The starting design is a 120-residue nanobody (VHH) that lies across a largely helical face of its target, subunit IIA of an Enterococcus PTS lactose/cellobiose transporter. Nothing here has been assayed: the structures and all effects on binding are computed predictions.

The target sequence is: MNQEQLEAVMGLIIHSGNAKSDAMEAISAAKNSDFKQAKERMKSAEAAIVEAHHAQTTMLTNEAQGIAAEITLLTIHSQDHLMTAIAFCDLAKEIIAIHQRIE

The starting nanobody, numbered sequentially and not by an antibody scheme, is: QVKLQQSGGGLVQPGGSLRLSCAASESISSFDLMGWYRQAPGNQRELVATILRAGLTGYADSVKGRFTISRDNAKNTVYLQMNNLEPGDTAVYYCNLVKNPYGGRAKYYWGQGTQVTVSS

Structure prediction before any mutation:
Amino acid sequence: MNQEQLEAVMGLIIHSGNAKSDAMEAISAAKNSDFKQAKERMKSAEAAIVEAHHAQTTMLTNEAQGIAAEITLLTIHSQDHLMTAIAFCDLAKEIIAIHQRIE
Amino acid sequence: QVKLQQSGGGLVQPGGSLRLSCAASESISSFDLMGWYRQAPGNQRELVATILRAGLTGYADSVKGRFTISRDNAKNTVYLQMNNLEPGDTAVYYCNLVKNPYGGRAKYYWGQGTQVTVSS
Repeated sequence: MNQEQLEAVMGLIIHSGNAKSDAMEAISAAKNSDFKQAKERMKSAEAAIVEAHHAQTTMLTNEAQGIAAEITLLTIHSQDHLMTAIAFCDLAKEIIAIHQRIE
Repeated sequence: QVKLQQSGGGLVQPGGSLRLSCAASESISSFDLMGWYRQAPGNQRELVATILRAGLTGYADSVKGRFTISRDNAKNTVYLQMNNLEPGDTAVYYCNLVKNPYGGRAKYYWGQGTQVTVSS
């Protein structure tokens, strides 16, 4: 991979991991009835998803321009991180809402 | 605190080989990403090779086929085998380990750096 492609793959994995971690902190805060902190952590999780999307958009733009990225298990794995992070964040919002309701 | 201790650099002739080691003070199986960066004078630090927790690897085009990243979970050590070295490989090499702890942002841990010099 060239440097831009390799860094995009790393960014997908790292930023997706940050989103999951922030969402877990939001759930933990909600379990302790700290819904202000839960909201702030979800904001951070969403910002991390935006950063991961930037890396994906770069890869998509290059592909549309005919600059073929090597498709490997590594590149596929990076997409799995993003998709699971998005699903995790969506579910975390529902878990937080449940905790707010049962107070 | 995670500490990273690097070893294995030095002076080598073109076409030679070196093996870099990066020993961690805790289990490397807990890290999401492990990698090697290099920095030549006047240049930005560049990613050379990476290995993921799942064992998938990635290489910069400039080193692909010549360098191999590996790890030994039992020894908590990440390796970079560098073969067929060229003068353009002369740099300080840094190991980097990255993990996302539960409830936190990614933590980045850097080794102290190891000089590799390829010269006749």

Binder residues L33, L47, T50 and Y108 cover a nonpolar patch formed by target L6, M10, I13 and I14, while L52 and L56 of CDR2 lie against target L73, L74 and H77. CDR3 follows a more polar stretch, where it hydrogen-bonds to target N18 and S21 and pairs its R105 with target D22. Binder Y59 and D61 hold the target's N-terminus, and binder K64 forms a salt bridge with target E70. Each mutant is built from, and compared with, the best design so far, termed the reference.

The first replacement, G103->S, alters a CDR3 glycine that only grazes target S21 and E25. Carrying it, the complex is predicted to be more stable than the starting one. The serine rests against E25 and hydrogen-bonds to it, and further bonds form from the binder's G104 backbone to E25 and from its R105 to target S44. This polar network probably outweighs a new approach of like charges, binder D61 and target E70. The mutant becomes the reference.

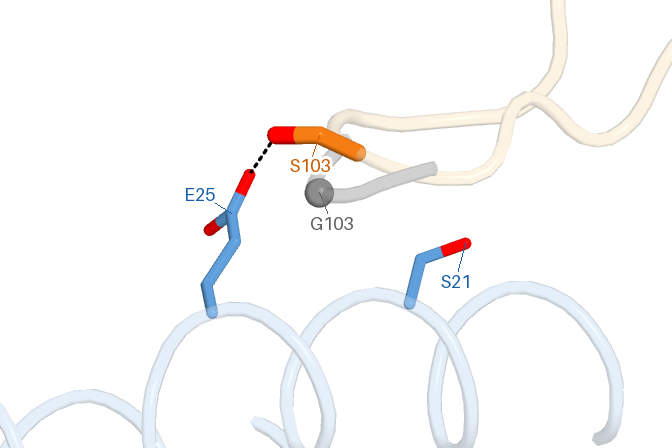
G103->S beside target S21 and E25, with the old side chain in gray, the new one in orange and target residues in blue. Only one of the repeated predictions is pictured each time, with dashes for its possible hydrogen bonds; the discussion ignores those that don't recur across predictions.

In Y59->L + N100->Y, the original tyrosine bonds backbone to backbone with target M1, and the asparagine touches target G17 and hydrogen-bonds to N18. In predicted binding, the advantage goes to the reference. L59 keeps the backbone bond, while Y100 lies over target I14, G17 and N18 and bonds to the backbone of I13 and I14. Losing the bond to N18, and that from binder S103 to target E25, may explain the decline, although neither replacement is isolated.

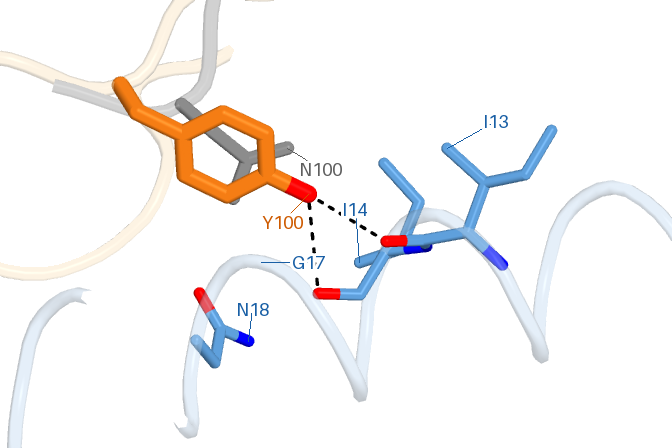
N100->Y with target I13, I14, G17 and N18.

Y102->N + G104->T changes a tyrosine resting on target M24 and a glycine whose backbone bonds to target S21 and E25. Introduced together, they have no appreciable effect on modelled binding. Both new residues bond to S21 through their backbones. The added bond perhaps offsets the loss of the M24 contact and of the loop's bonds to target E25 and S44. The reference is retained.

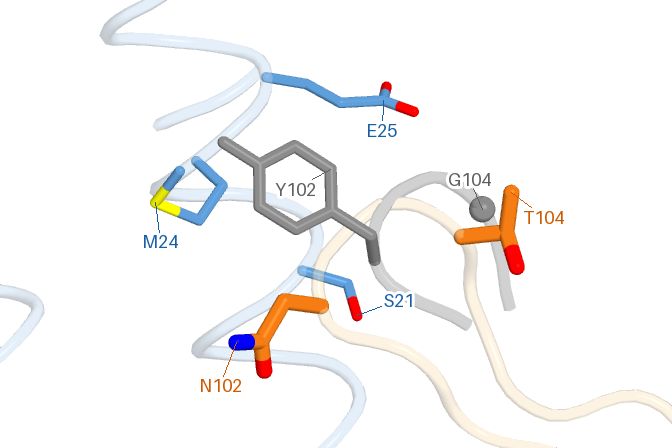
Y102->N + G104->T with target S21, M24 and E25.

Y102->S removes the same ring from target M24, this time alone. On a first reading of the prediction, it seems neutral for binding, and it is not kept. The serine backbone bonds to target S21, and the aromatic contact appears dispensable.

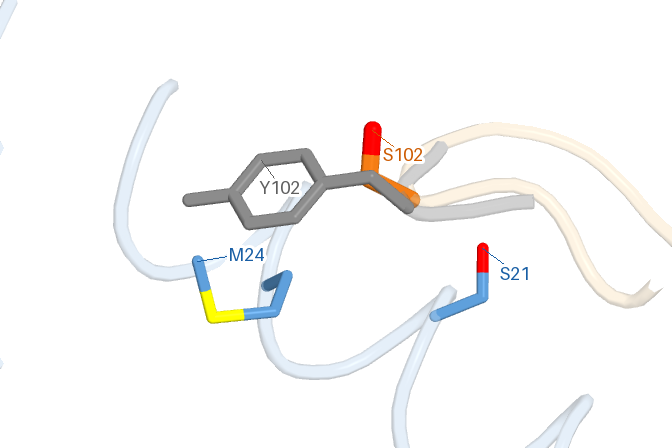
Y102->S with target S21 and M24.

L52->V shortens a CDR2 side chain that touches target I13, L74 and H77. Compared with the reference, it produces tighter predicted binding. Valine contacts only L74, so the contacts do not explain the gain, though a compact, branched side chain may fit with less strain. V52 is carried forward alongside S103.

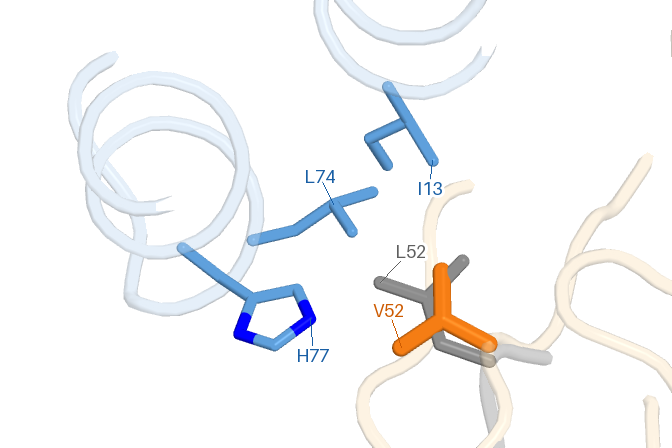
L52->V with target I13, L74 and H77.

L56->A trims the nearby leucine that lies on target L73, L74 and H77. With this replacement, the modelled complex appears less stable than the reference. Alanine still reaches L73 and L74 but not H77, binder V52 shifts from L74 to H77, and binder N100 loses a bond to the backbone of target I14. Leucine's bulk is probably needed to cover this patch.

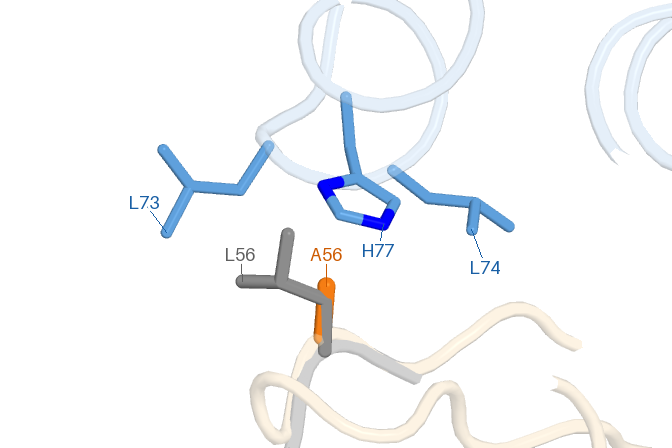
L56->A with target L73, L74 and H77.

Y59->W + Y108->F exchanges two tyrosines, the first bonded through its backbone to target M1 and the second resting on target I14. Against the reference, predicted binding is a tie, and the pair is not adopted. Both contacts persist, plausibly because neither needs a hydroxyl group. Elsewhere, binder V52 and S103 gain contact with target H77 and E25 respectively, while binder K64 loses its salt bridge.

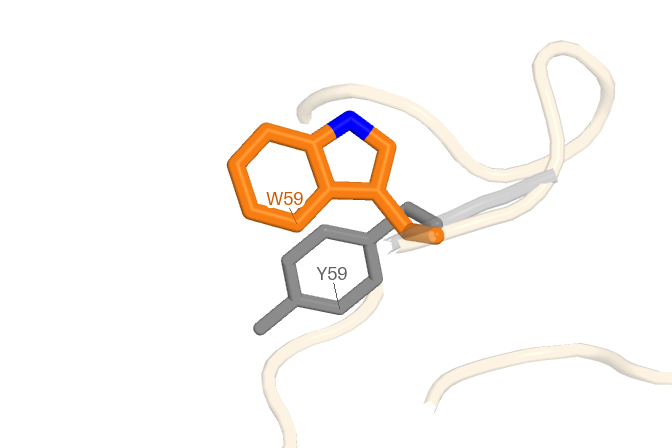
Y59->W, with no target residue near enough to be drawn.

V52->A + R105->L replaces the valine on target L74 and the arginine that touches target N18, pairs with D22 and bonds to S44. In this binder, the pair is predicted to impair binding severely. No reliable bound arrangement emerges, so new contacts cannot be described. Leucine cannot make the arginine's polar interactions and alanine offers less nonpolar surface; either or both could be responsible.

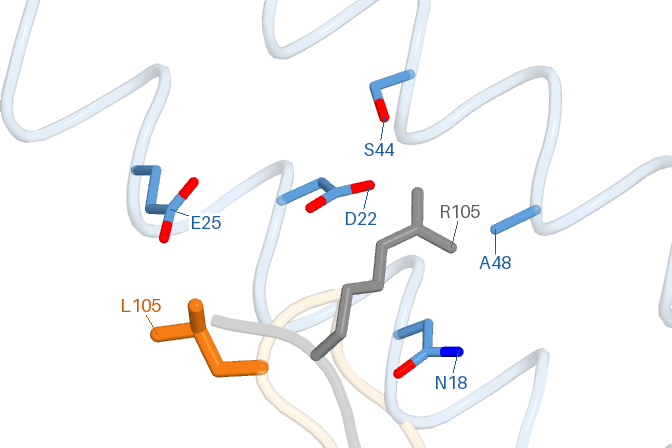
R105->L, overlaid on the earlier design's pose, with target N18, D22, E25, S44 and A48.

G58->E adds a side chain where CDR2 only brushes target L6 and L74. As modelled, it seems to hurt binding. The glutamate contacts target M1, T72 and L74, and binder E46 now touches target Q3. The likely cost is a carboxylate partly withdrawn from water in mostly nonpolar surroundings, which the extra contact does not repay.

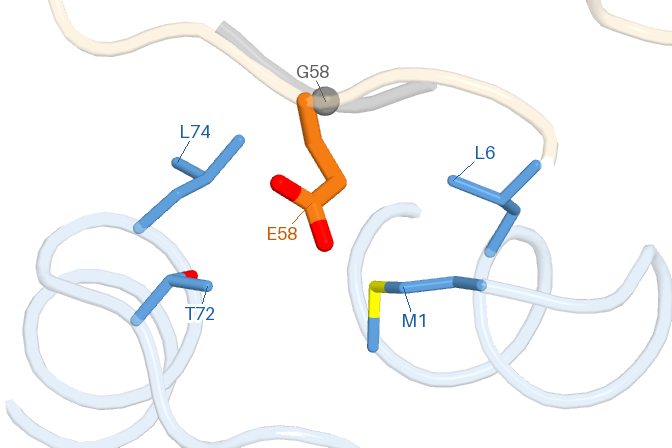
G58->E with target M1, L6, T72 and L74.

V98->P + S103->A alters a valine lying on target I14 and the serine bonded to target E25. Relative to the reference, it yields looser computed binding. Both new residues touch the same partners, but alanine has no hydroxyl to bond with E25. Binder L33 also leaves target I13, while V52 gains target H77. The missing bond, proline's constraint on the backbone, or both may account for the result.

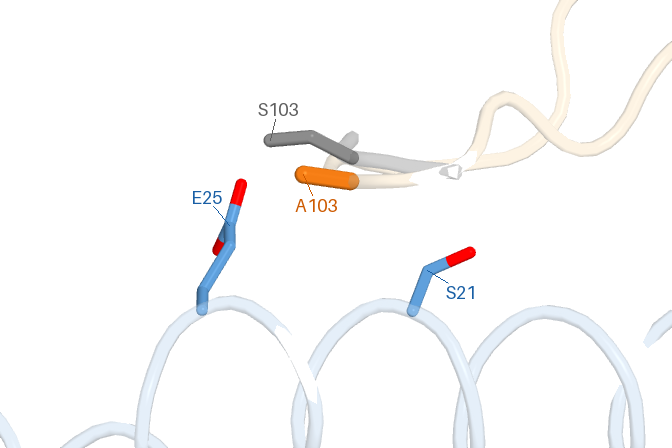
S103->A with target S21 and E25.

G58->D + Y59->L changes the glycine near target L6 and L74 and the tyrosine bonded to target M1. Carrying both, the complex is predicted to be far less stable than the reference, and the binder cannot be placed with confidence. An acid at position 58 may again be poorly accommodated, but L59 also appeared in an earlier unfavorable pair and could contribute.

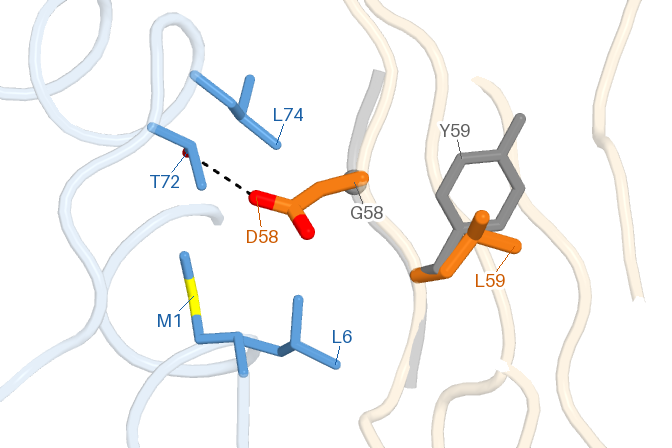
G58->D + Y59->L with target M1, L6, T72 and L74.

V52->A + G104->E affects the valine against target L74 and the glycine bonded to target S21 and E25. The comparison of predicted binding favors the reference by a wide margin, and the mutant's position is uncertain. Glutamate might be repelled by target D22 and E25, although its effect cannot be separated from that of the alanine.

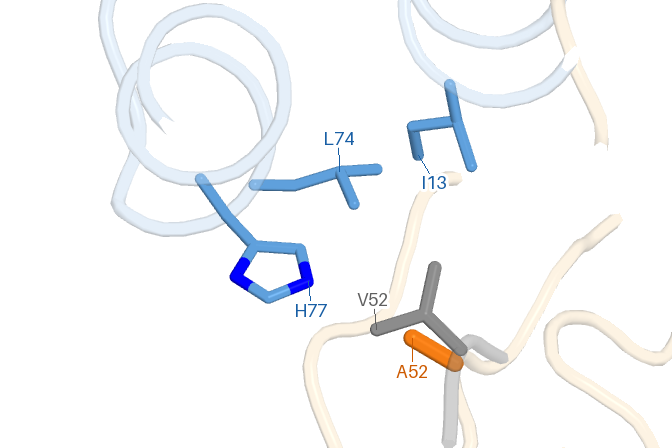
V52->A, overlaid on the earlier design's pose, with target I13, L74 and H77.

R105->E reverses the charge of the residue that engages target N18, D22 and S44. Introduced alone, it is expected to impair binding greatly. There is no dependable structure to inspect, but the natural inference is that attraction to D22 has turned into repulsion.

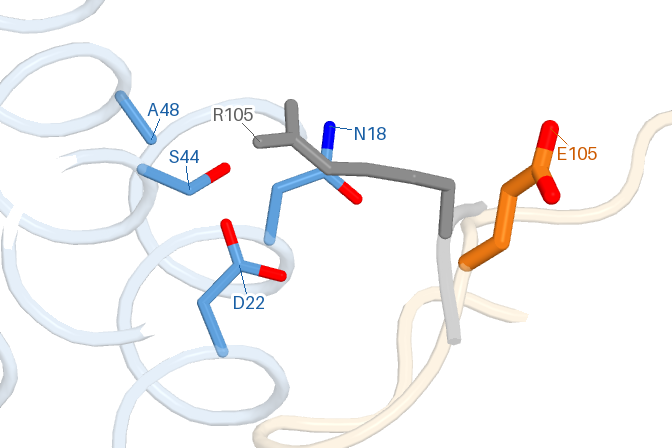
R105->E, overlaid on the earlier design's pose, with target N18, D22, S44 and A48.

L33->I + K99->L changes a CDR1 leucine on target M10, I13 and I14, and a CDR3 lysine with no lasting target contact. By the prediction, the pair seems to help binding. I33 keeps the same partners, L99 likewise makes no consistent contact, and binder E46 now touches target Q3. These contacts explain little; a better fit at position 33 or a steadier CDR3 is possible. Both replacements enter the reference.

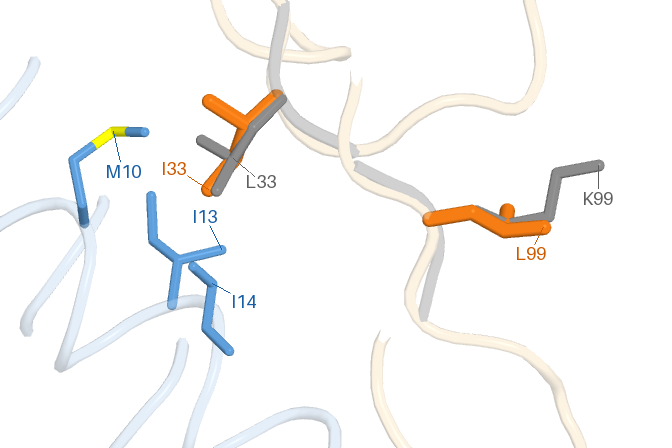
L33->I + K99->L with target M10, I13 and I14.

G104->I puts a branched, nonpolar side chain on the backbone that bonds to target S21 and E25. Compared with the reference, it produces much looser predicted binding, with no well-defined complex. Since threonine was tolerated here alongside N102, glycine is not strictly required. Isoleucine is more likely too large or too nonpolar for this site.

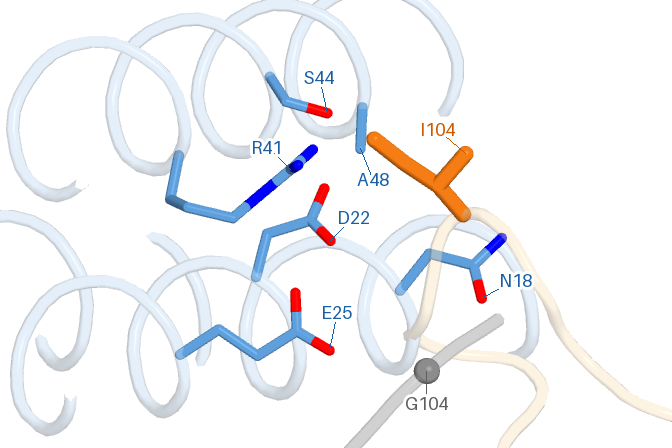
G104->I, overlaid on the earlier design's pose, with target N18, D22, E25, R41, S44 and A48.

T57->V + Y108->K replaces a threonine that skims target L74 and the tyrosine on target I14. With both, the modelled complex appears about as stable as the reference, which is retained. V57 remains marginal and K108 only just reaches I14, suggesting that both positions lie at a tolerant edge of the interface.

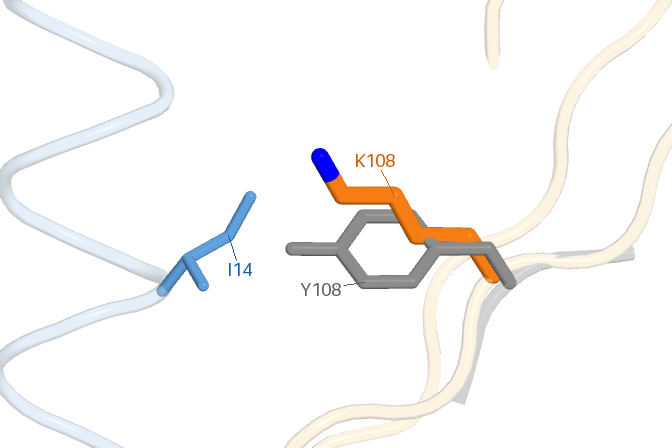
Y108->K with target I14.

I33->L + V52->L restores two starting leucines, where isoleucine touches target M10, I13 and I14 and valine touches target L74. The predicted advantage in binding lies with the reference. L33 keeps the same partners and L52 regains target I13 and H77. The result agrees with the earlier preference for valine at position 52, but leaves the separate contribution of I33 unresolved.

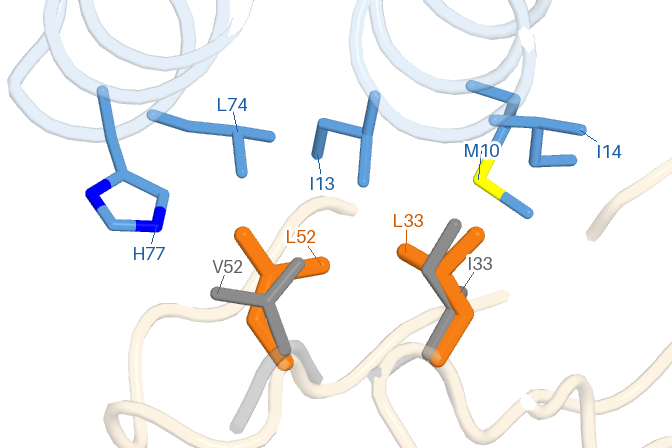
I33->L + V52->L with target M10, I13, I14, L74 and H77.

G104->F + R105->H alters both the glycine bonded to target S21 and E25 and the arginine at target N18, D22 and S44. Together they are predicted to weaken binding sharply, and no trustworthy placement is found. Crowding by the phenyl ring is a plausible cause, as is the poor ability of a shorter, mostly neutral histidine to pair with D22.

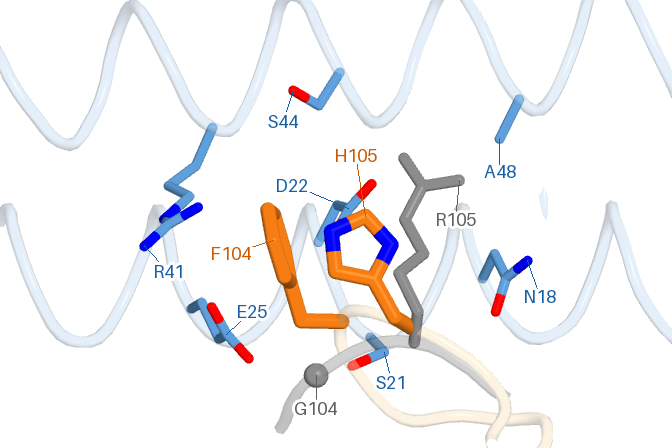
G104->F + R105->H with target N18, S21, D22, E25, R41, S44 and A48.

S103->R lengthens the residue that touches and hydrogen-bonds to target E25. As computed, it seems neutral for binding, and serine is kept. Arginine still lies against E25 but bonds to target S28 instead, apparently trading one polar contact for another of similar value.

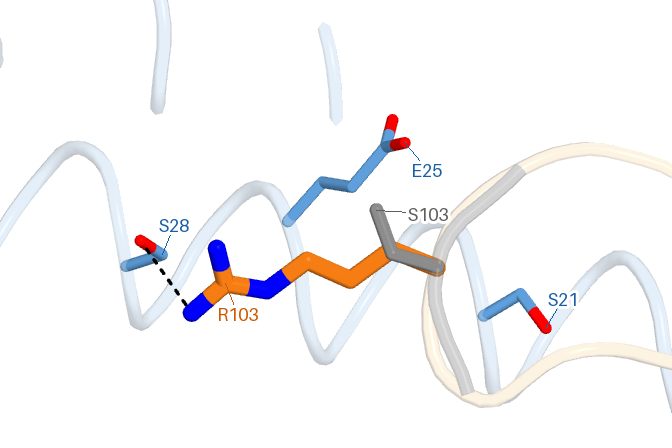
S103->R with target S21, E25 and S28.

The best design overall carries L33->I + L52->V + K99->L + G103->S. Its interface is modelled with confidence, and its predicted binding is far better than that of the starting design.

Its sequence is: QVKLQQSGGGLVQPGGSLRLSCAASESISSFDIMGWYRQAPGNQRELVATIVRAGLTGYADSVKGRFTISRDNAKNTVYLQMNNLEPGDTAVYYCNLVLNPYSGRAKYYWGQGTQVTVSS

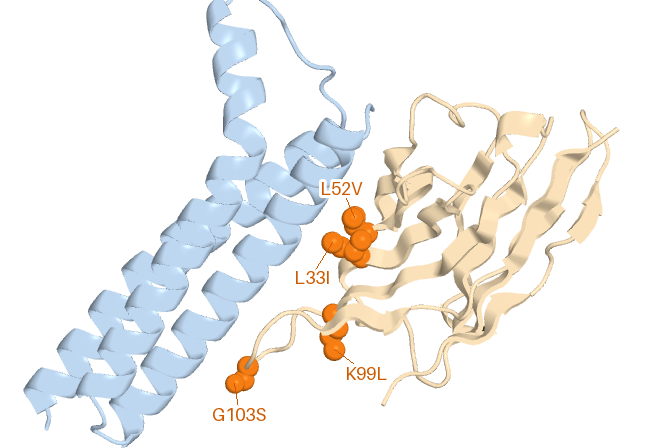
The final complex, with the target in pale blue, the binder in pale orange and the side chains that differ from the start as orange spheres.

For this target, the predictions favor a binder that joins well-fitted aliphatic side chains to a polar CDR3. Binder I33, L47 and T50 cover the patch around target M10, with I33 supported only in combination with L99. Around target L74, size matters in both directions: valine is preferred to leucine at binder position 52, and leucine to alanine at 56. On the polar side, the favored binder residues are R105 opposite target D22, a hydrogen-bond donor such as serine or arginine at 103, a small residue at 104 and, less certainly, N100 at target N18. Binder Y59 and D61 hold the target's N-terminus largely through backbone bonds, while positions 57, 102 and 108 tolerate the replacements tried. The predictions argue against acidic side chains at 58 and 105, bulky ones at 104 and the loss of arginine at 105, and they give reason for caution with alanine at 52, although it was tested only in pairs.